The target is a protein of the pimeloyl-ACP methyl esterase BioG family from an unclassified Fusobacterium, possibly a single domain of it.

Target sequence: MGWSFGCWYLTKYLIDNSIKTDKAIAINGHSKTIGKYGIAPKMFNLTLDTLTYENLLKFYENMGIDREIFIPKRDFNSIKDELEIFGKNYKEMGNIFNFAFVGENDRIIPGKKQIRYWKENDISPYILQCEHYPFIQKDMFNTIIKRVQNELSK

Starting binder, a 122-residue nanobody: QVQLQESGGGLVQAGGSLRLSCAASGTTGIIPPAGWYRQAPGKERELVASITRGGGTDYADSVKGRFTISRDNAKNTVYLQMNSLKPEDTAVYYCAVLELHGRLFGILALYWGQGTQVTVSS

Structure prediction before any mutation:
Amino acid sequence: MGWSFGCWYLTKYLIDNSIKTDKAIAINGHSKTIGKYGIAPKMFNLTLDTLTYENLLKFYENMGIDREIFIPKRDFNSIKDELEIFGKNYKEMGNIFNFAFVGENDRIIPGKKQIRYWKENDISPYILQCEHYPFIQKDMFNTIIKRVQNELSK
Amino acid sequence: QVQLQESGGGLVQAGGSLRLSCAASGTTGIIPPAGWYRQAPGKERELVASITRGGGTDYADSVKGRFTISRDNAKNTVYLQMNSLKPEDTAVYYCAVLELHGRLFGILALYWGQGTQVTVSS
Repeated sequence: MGWSFGCWYLTKYLIDNSIKTDKAIAINGHSKTIGKYGIAPKMFNLTLDTLTYENLLKFYENMGIDREIFIPKRDFNSIKDELEIFGKNYKEMGNIFNFAFVGENDRIIPGKKQIRYWKENDISPYILQCEHYPFIQKDMFNTIIKRVQNELSK
Repeated sequence: QVQLQESGGGLVQAGGSLRLSCAASGTTGIIPPAGWYRQAPGKERELVASITRGGGTDYADSVKGRFTISRDNAKNTVYLQMNSLKPEDTAVYYCAVLELHGRLFGILALYWGQGTQVTVSS
């Protein structure tokens, strides 16, 4: 399953290796995460240009993702470099996902822009009452896992 | 690669107690969102309990008040305390963990343990 920009990386991996699947799953992301269907390019560039360790930590705390990953201060420059490399290598790609989850309250990759992406690719996404990172909410683990297991068993 | 080792299953009389353990290895340090599922013969796998990394819990109605999910982050282990066991609790119990691979944005991987048998005799 891909999450956020991980959806873009999963798309690139599958295309570059000529891998075909009917089990690709997207959560709050897709193959066009910067631009019309995602984060505005100017906002992405501003975020990158002004990124500090302190506002990176605050971004993670606001999503609850710091509970999954601890970011040491000494790692900040390599993390910023990864984001710069993403921005330089980024290009829009065709959809390879078979199933999608969209957080309707996602403020990072706006839920409405995600829904527009999925509609234009003839996919009816499963809409979640969540923000960008779903798993800080106690009910999201089973909600997502149950749907995933049902889809994988078909 | 995350690996899950379940333990603590076995045969117990109705009204008894068992404690299941799920030890995780190969994680990025702290166990991410985790759950216990169970599957009786001829039935679908169902949620028993889940726990967020922050400690938020969710339970199936059939086990509320009898079962408790907990985590020990120092040991990378998730527990299921099962009290007041009933014959209908008989199943294979599976640990599940959802790991995020990557620091910024990544791949969510669902890992399952091999399962541990719980048998409750009347």

The site is largely helical and hydrophobic. It includes the target's strand from Met1 to Trp3, a surface around Phe5, Tyr60, Ile79 and Leu83 bordered by acidic residues, and a patch formed by Phe135, Phe141 and Ile145. Numbering is sequential along each chain and follows no antibody scheme. All structures and binding outcomes here are computed predictions, not measurements. Each step changes the template, the best binder design up to that point.

Step 1 makes L104F in CDR3, where the leucine rests against the target's Ile79 and Leu83. Once the change is made, the predicted interaction is about as strong as in the template, which is retained. The ring also reaches the target's Leu56, Phe59 and Tyr60, and the backbone hydrogen-bonds to Tyr60. This hydrophobic area appears to accept either side chain, with no evident return on the added contact.

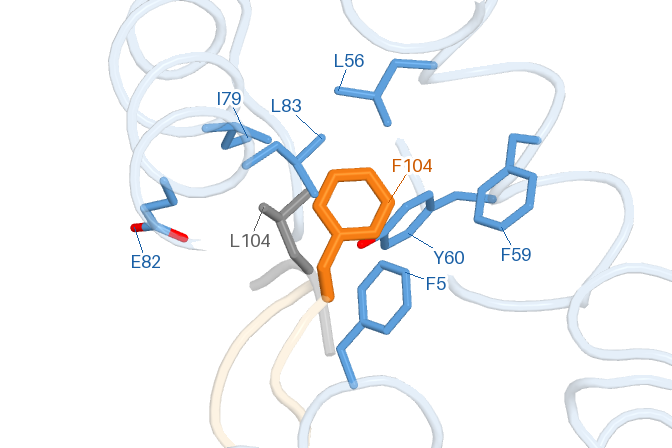
L104F near the target's Phe59, Tyr60, Ile79 and Leu83, with the old side chain gray, the new one orange and target residues blue. Each close-up shows one of several predicted models, with close polar atoms joined by dashes; the text goes by what most predictions agree on, which may be fewer bonds.

Step 2 makes R53P in CDR2. The arginine hydrogen-bonds to the target's backbone from Asp66 to Glu68 and lies against Arg67 and Glu68. R53P likely makes the binder tighter, and the variant becomes the template. Proline trades those interactions for contact with the target's Ile69. The binder's Thr52 and Phe105 gain hydrophobic contacts, while its Arg103 loses a salt bridge to the target's Glu82. A stiffer loop, with no long charged side chain to immobilize, may outweigh the lost bonds.

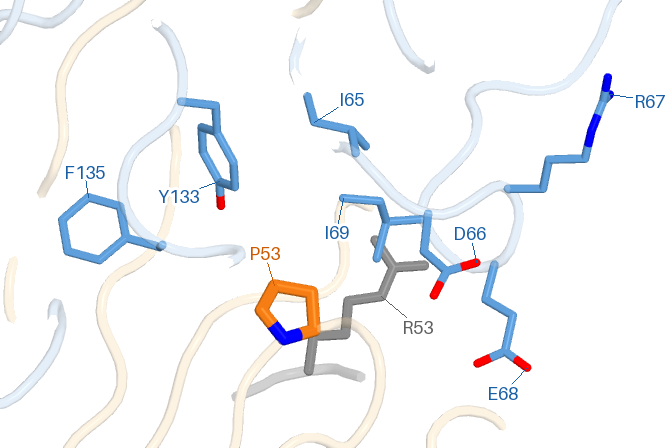
R53P beside the target's Asp66, Arg67, Glu68 and Ile69.

Step 3 makes P33L in CDR1, where the proline sits on the target's Phe135 and Phe141. Relative to the template, P33L probably binds much worse and is dropped. Leucine touches both rings, but contacts shift elsewhere: CDR1 gains some, while the binder's Leu104 and Ile107 lose the target's Ile79 and Leu10, respectively. Proline may be setting a loop shape that leucine cannot hold.

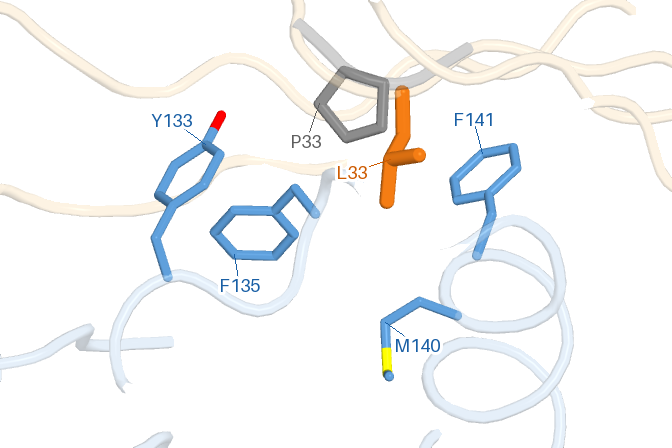
P33L with the target's Phe135 and Phe141.

Step 4 makes T52V in CDR2, replacing a threonine that contacts the target's Ile136 and Lys138. The variant is predicted to be a far weaker binder than the template and is set aside. Valine adds the target's Gln137 and Phe141, and CDR1 forms new backbone hydrogen bonds, but the binder's Tyr37, Leu47 and Asp58 lose contacts with Phe141, Asn142 and Lys138. Since valine nearly matches threonine in shape, the hydroxyl may help seat this face of the nanobody.

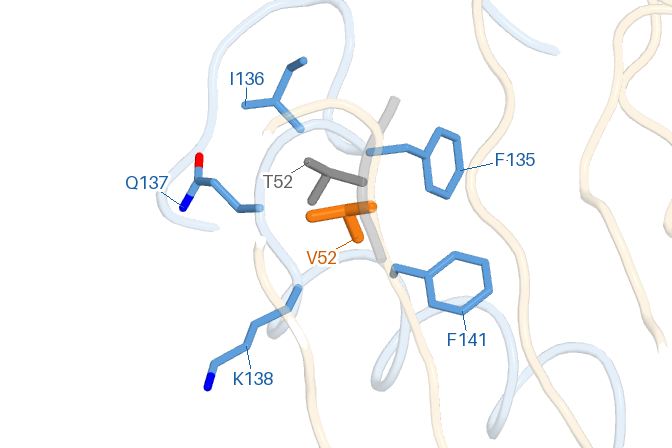
T52V among the target's Ile136, Gln137, Lys138 and Phe141.

Step 5 makes P33F, placing an aromatic ring where proline meets the target's Phe135 and Phe141. With P33F, the binder likely ranks far below the template, so proline stays. The new ring contacts only Phe141, and the binder's Thr52 loses the target's Ile136. Phenylalanine seems to reproduce neither the compact fit of proline nor its backbone restraint.

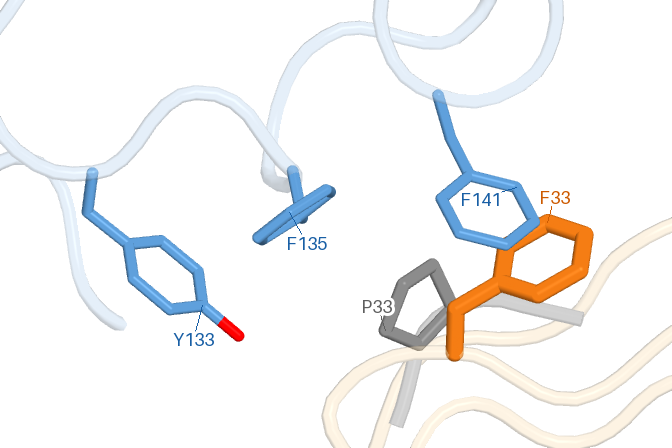
P33F with the target's Tyr133, Phe135 and Phe141.

Step 6 makes P33T, offering a small polar residue to the same two target rings. Once this change is made, the modelled interaction is greatly weakened, and the template stands. Threonine keeps contact with the target's Phe141 and hydrogen-bonds to the backbone of Phe135, but no longer packs against that residue. Excess bulk therefore cannot be the whole explanation at this position.

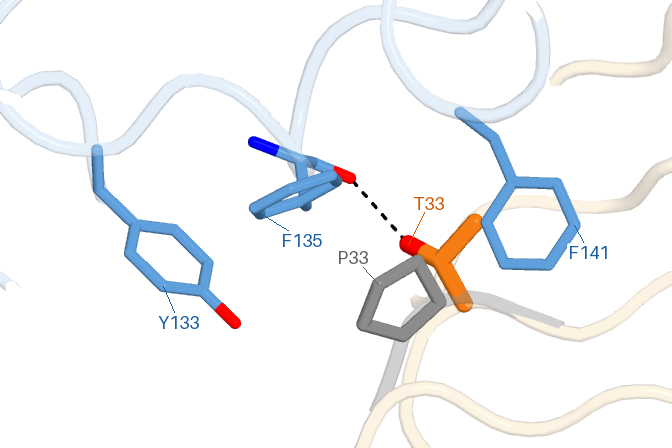
P33T near the target's Phe135 and Phe141.

Step 7 combines A34Y in CDR1 with L108I in CDR3. The alanine only grazes the target's Phe141, while the leucine lies against Met1, Trp3 and Phe135 and forms a backbone hydrogen bond with Met1. The pair likely makes the binder tighter, and both changes are carried forward. Each new residue keeps its predecessor's contacts. Elsewhere, the binder's Tyr37 gains the target's Ile145, Pro53 loses Ile69, and Phe105 exchanges Phe59 for Tyr9 and Glu82. Isoleucine's branched side chain may favor the extended backbone that pairs with the target strand, but neither change can be credited alone.

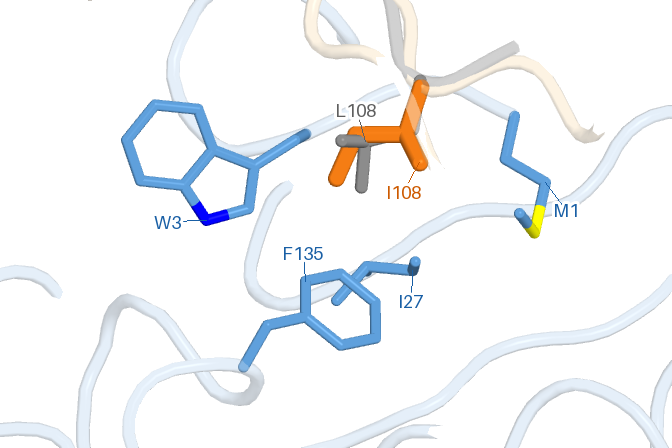
L108I with the target's Met1, Trp3 and Phe135.

Step 8 combines P53R with F105H. The proline now has only marginal contact with the target's Phe135, whereas the CDR3 phenylalanine sits among Phe5, Tyr9, Glu82, Leu83 and Phe86. Relative to the template, the pair probably binds much worse and is discarded. Arginine finds no stable partner, and histidine retains only the target's Tyr9 and Glu82. A smaller, more polar ring plausibly fills this hydrophobic pocket poorly, although restoring the arginine may also contribute.

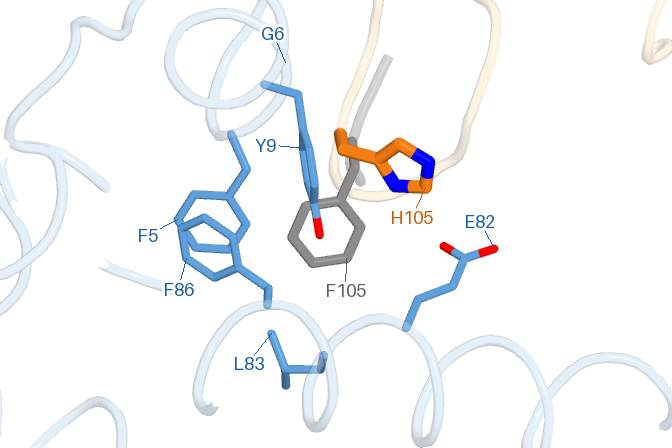
F105H among the target's Phe5, Tyr9, Glu82, Leu83 and Phe86.

Step 9 combines L100Q and G106L in CDR3. Both original residues engage the target's Trp3, leucine through packing and glycine through a backbone hydrogen bond. The variant is predicted to be a far weaker binder, and neither change is kept. Glutamine hardly reaches Trp3, while the new leucine preserves the backbone bond and contacts the target's Trp3, Phe5 and Gly6. The binder's Arg103 loses the target's Ile79. Lost hydrophobic packing at 100, crowding at 106, or both could be responsible.

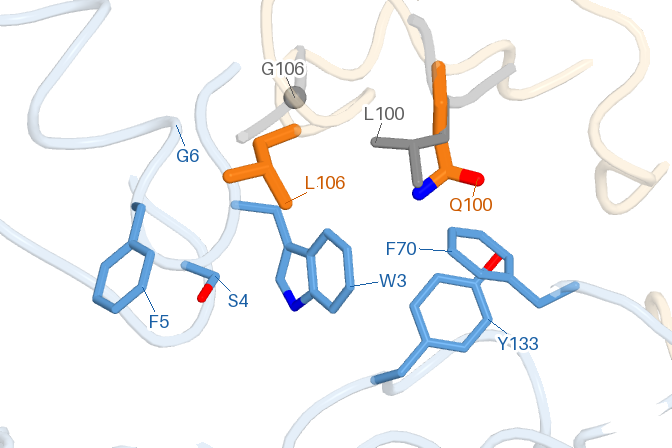
G106L and L100Q around the target's Trp3, Phe5 and Gly6.

Step 10 makes F105Y, adding a hydroxyl to the ring that contacts the target's Phe5, Tyr9, Glu82, Leu83 and Phe86. With F105Y, the binder likely ranks above the template and replaces it. Tyrosine keeps Phe5, Tyr9 and Glu82, gives up Leu83 and Phe86, and adds Ser4. The binder's Ile30 now meets the target's Ile65, and the backbones of its Gly54 and Arg103 hydrogen-bond to the target's Gly64 and Tyr60. A large ring with a polar tip may suit this partly polar pocket and settle neighboring loops, though no hydrogen bond from the hydroxyl is identified.

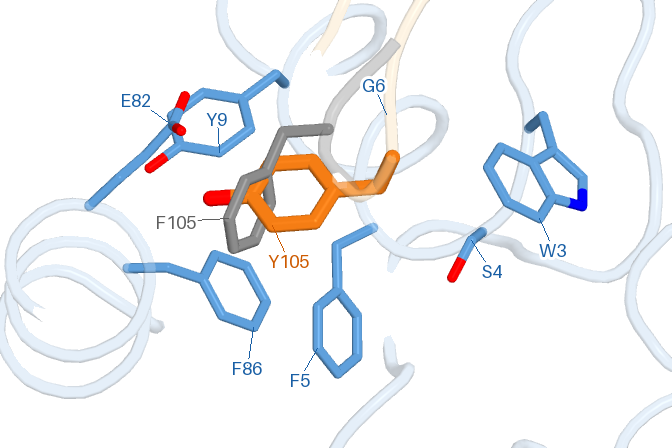
F105Y with the target's Ser4, Phe5, Tyr9 and Glu82.

Step 11 makes Y105L, removing the ring that lies against the target's Ser4, Phe5, Tyr9 and Glu82. Once the change is made, the predicted interaction is weakened, so tyrosine remains. Leucine exchanges Ser4 for Phe86, and the binder's Arg103 gains a salt bridge to the target's Asp75. However, the contacts with the target's Ile65, Gly64 and Tyr60 that arrived with tyrosine disappear. Hydrophobicity alone seems insufficient to hold that arrangement.

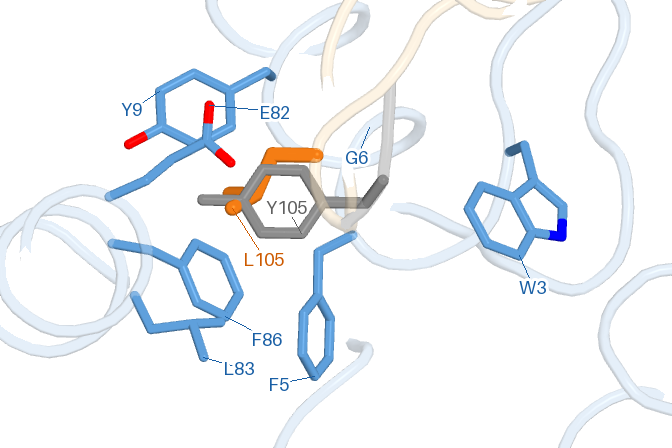
Y105L with the target's Phe5, Tyr9, Glu82 and Phe86.

Step 12 makes G106S at the glycine whose backbone bonds to the target's Trp3. G106S likely makes the binder looser and is not kept. Serine maintains that bond and adds packing on Trp3, but the binder's Arg103 loses contacts with the target's Ser78, and its Gly54 loses the bond to Gly64. Even a small side chain may displace the loop here, which would also fit the result with leucine in step 9.

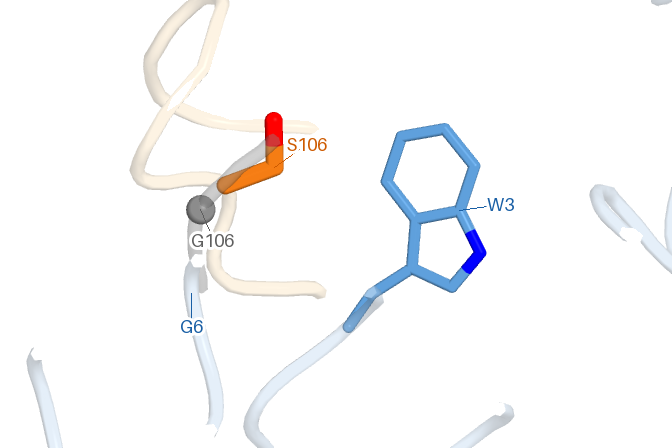
G106S beside the target's Trp3 and Gly6.

Step 13 makes L100F, enlarging the side chain that rests on the target's Trp3. Relative to the template, L100F probably binds much worse, and leucine is retained. Phenylalanine still touches Trp3, but the binder's Ile107 loses the target's Leu10, and its Arg103 loses a hydrogen bond to the Ser78 backbone. The rigid ring may disturb the fit of CDR3 without adding a new partner.

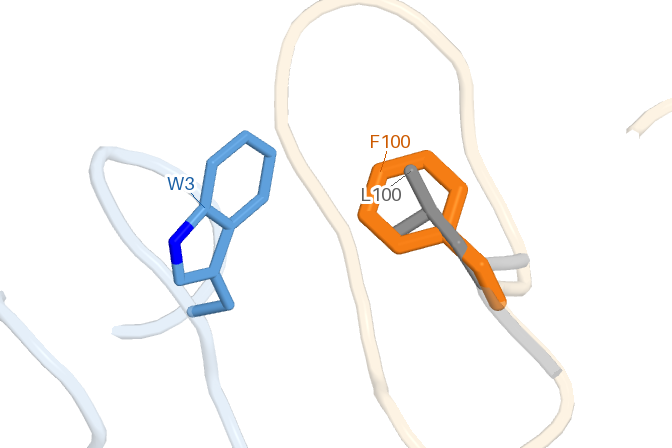
L100F against the target's Trp3.

Step 14 makes Y34M, replacing a tyrosine that only brushes the target's Phe141. The variant is predicted to be neither appreciably stronger nor weaker than the template, which stays in place. Methionine is equally peripheral. The position apparently does not require an aromatic ring, though this leaves open which change mattered in step 7.

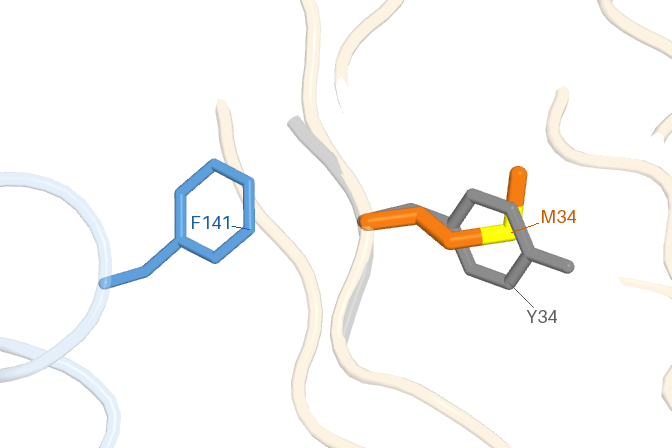
Y34M near the target's Phe141.

Step 15 makes P33V, putting a hydrophobic residue of similar size in place of the proline on the target's Phe135 and Phe141. With P33V, the binder likely ranks far below the template, and the change is dropped. Valine touches both rings, and the binder's Leu47 and Leu110 also reach Phe141. However, its Tyr37 loses the target's Ile145 and the hydrogen bond to Asn142, and its Gly54 loses Gly64. Together with leucine, phenylalanine and threonine, this points to proline's backbone restraint as the likely requirement.

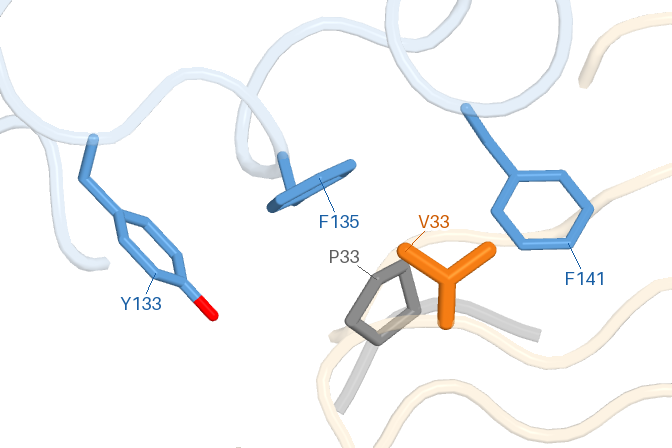
P33V with the target's Phe135 and Phe141.

Step 16 makes L98I in CDR3, where leucine spans the target's Phe135, Phe141 and Ile145. Once this change is made, the predicted interaction is severely weakened, and the template is unchanged. The variant cannot be placed reliably on the target, so its contacts are unknown. Branching closer to the backbone might spoil a close fit, but that explanation is tentative.

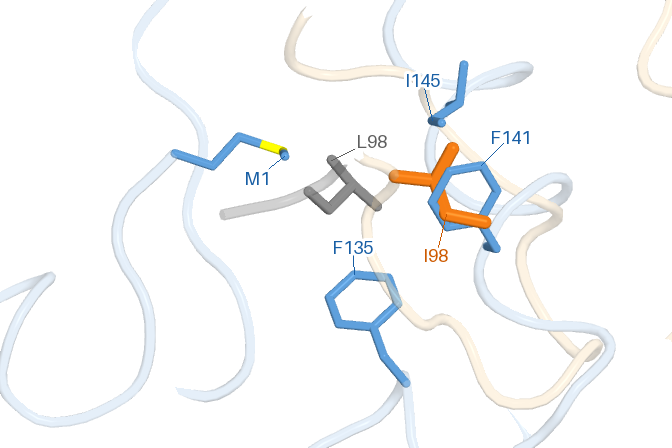
L98I laid onto the template's pose, near the target's Phe135, Phe141 and Ile145.

Step 17 makes I107L in CDR3, where isoleucine contacts the target's Met1 and Leu10. I107L likely makes the binder much looser and is rejected. Leucine keeps only Leu10. The binder's Ile31 and Pro53 gain contacts, but its Gly54 and Arg103 lose hydrogen bonds to the target's Gly64, Tyr60 and Ser78. Isoleucine's shape and preference for an extended backbone may help align this segment with the target strand.

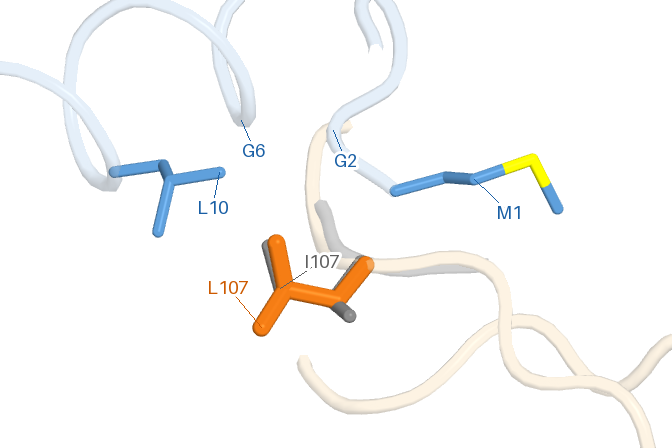
I107L with the target's Met1 and Leu10.

Step 18 combines G29W in CDR1 with L110Y in CDR3. The glycine scarcely contacts the target's Ile69, and the leucine rests on Ile145. Relative to the template, the pair probably binds much worse, so neither is adopted. Tryptophan reaches the target's Tyr60, tyrosine shifts from Ile145 to Val148, and the binder's Gly54 loses its bond to Gly64. Either bulky residue could disturb the fit, and their effects cannot be separated.

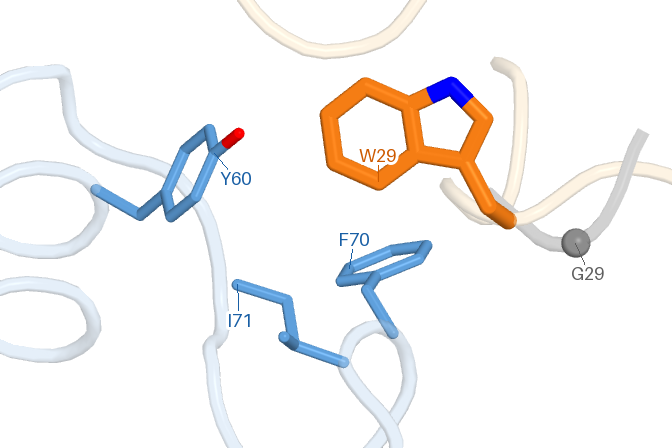
G29W near the target's Tyr60, Phe70 and Ile71.

The best design overall is the template from step 10, carrying A34Y, R53P, F105Y and L108I. It is predicted to bind far better than the starting nanobody, with a confidently modelled interface.

Final sequence: QVQLQESGGGLVQAGGSLRLSCAASGTTGIIPPYGWYRQAPGKERELVASITPGGGTDYADSVKGRFTISRDNAKNTVYLQMNSLKPEDTAVYYCAVLELHGRLYGIIALYWGQGTQVTVSS

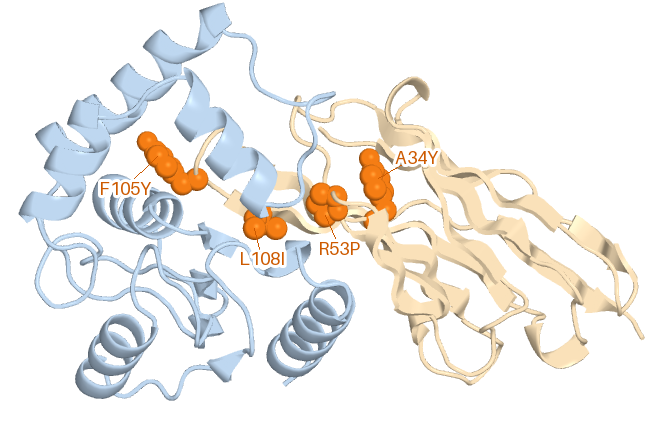
The final complex, with the target pale blue, the binder pale orange and side chains that differ from the start as orange spheres.

For this target, the predictions favor a CDR3 that pairs with the backbone of the target's Met1 and Trp3 through binder positions 108 and 106. Glycine is preferred at 106, with isoleucine at 107 and an aliphatic residue at 108 covering the strand. Position 105 does best with tyrosine against the target's Phe5, Tyr9 and Glu82, and 100 with leucine on Trp3. Position 104 accepts leucine or phenylalanine. The binder's Arg103, never varied, supplies polar links to the target's Ser78 and Glu82.

On the target's Phe135, Phe141 and Ile145 patch, the predictions favor the binder's Pro33 and Leu98, supported by its Tyr37 and Leu110. In CDR2 they favor threonine over valine at 52 and proline over arginine at 53, while position 34 in CDR1 tolerates tyrosine or methionine. They argue against replacing Pro33, adding a side chain at 106, placing phenylalanine at 100, or interchanging leucine and isoleucine at 98 and 107. Extra contacts at a changed residue are a poor guide to predicted binding, which appears to depend more on preserving loop shape and the fit across the whole site.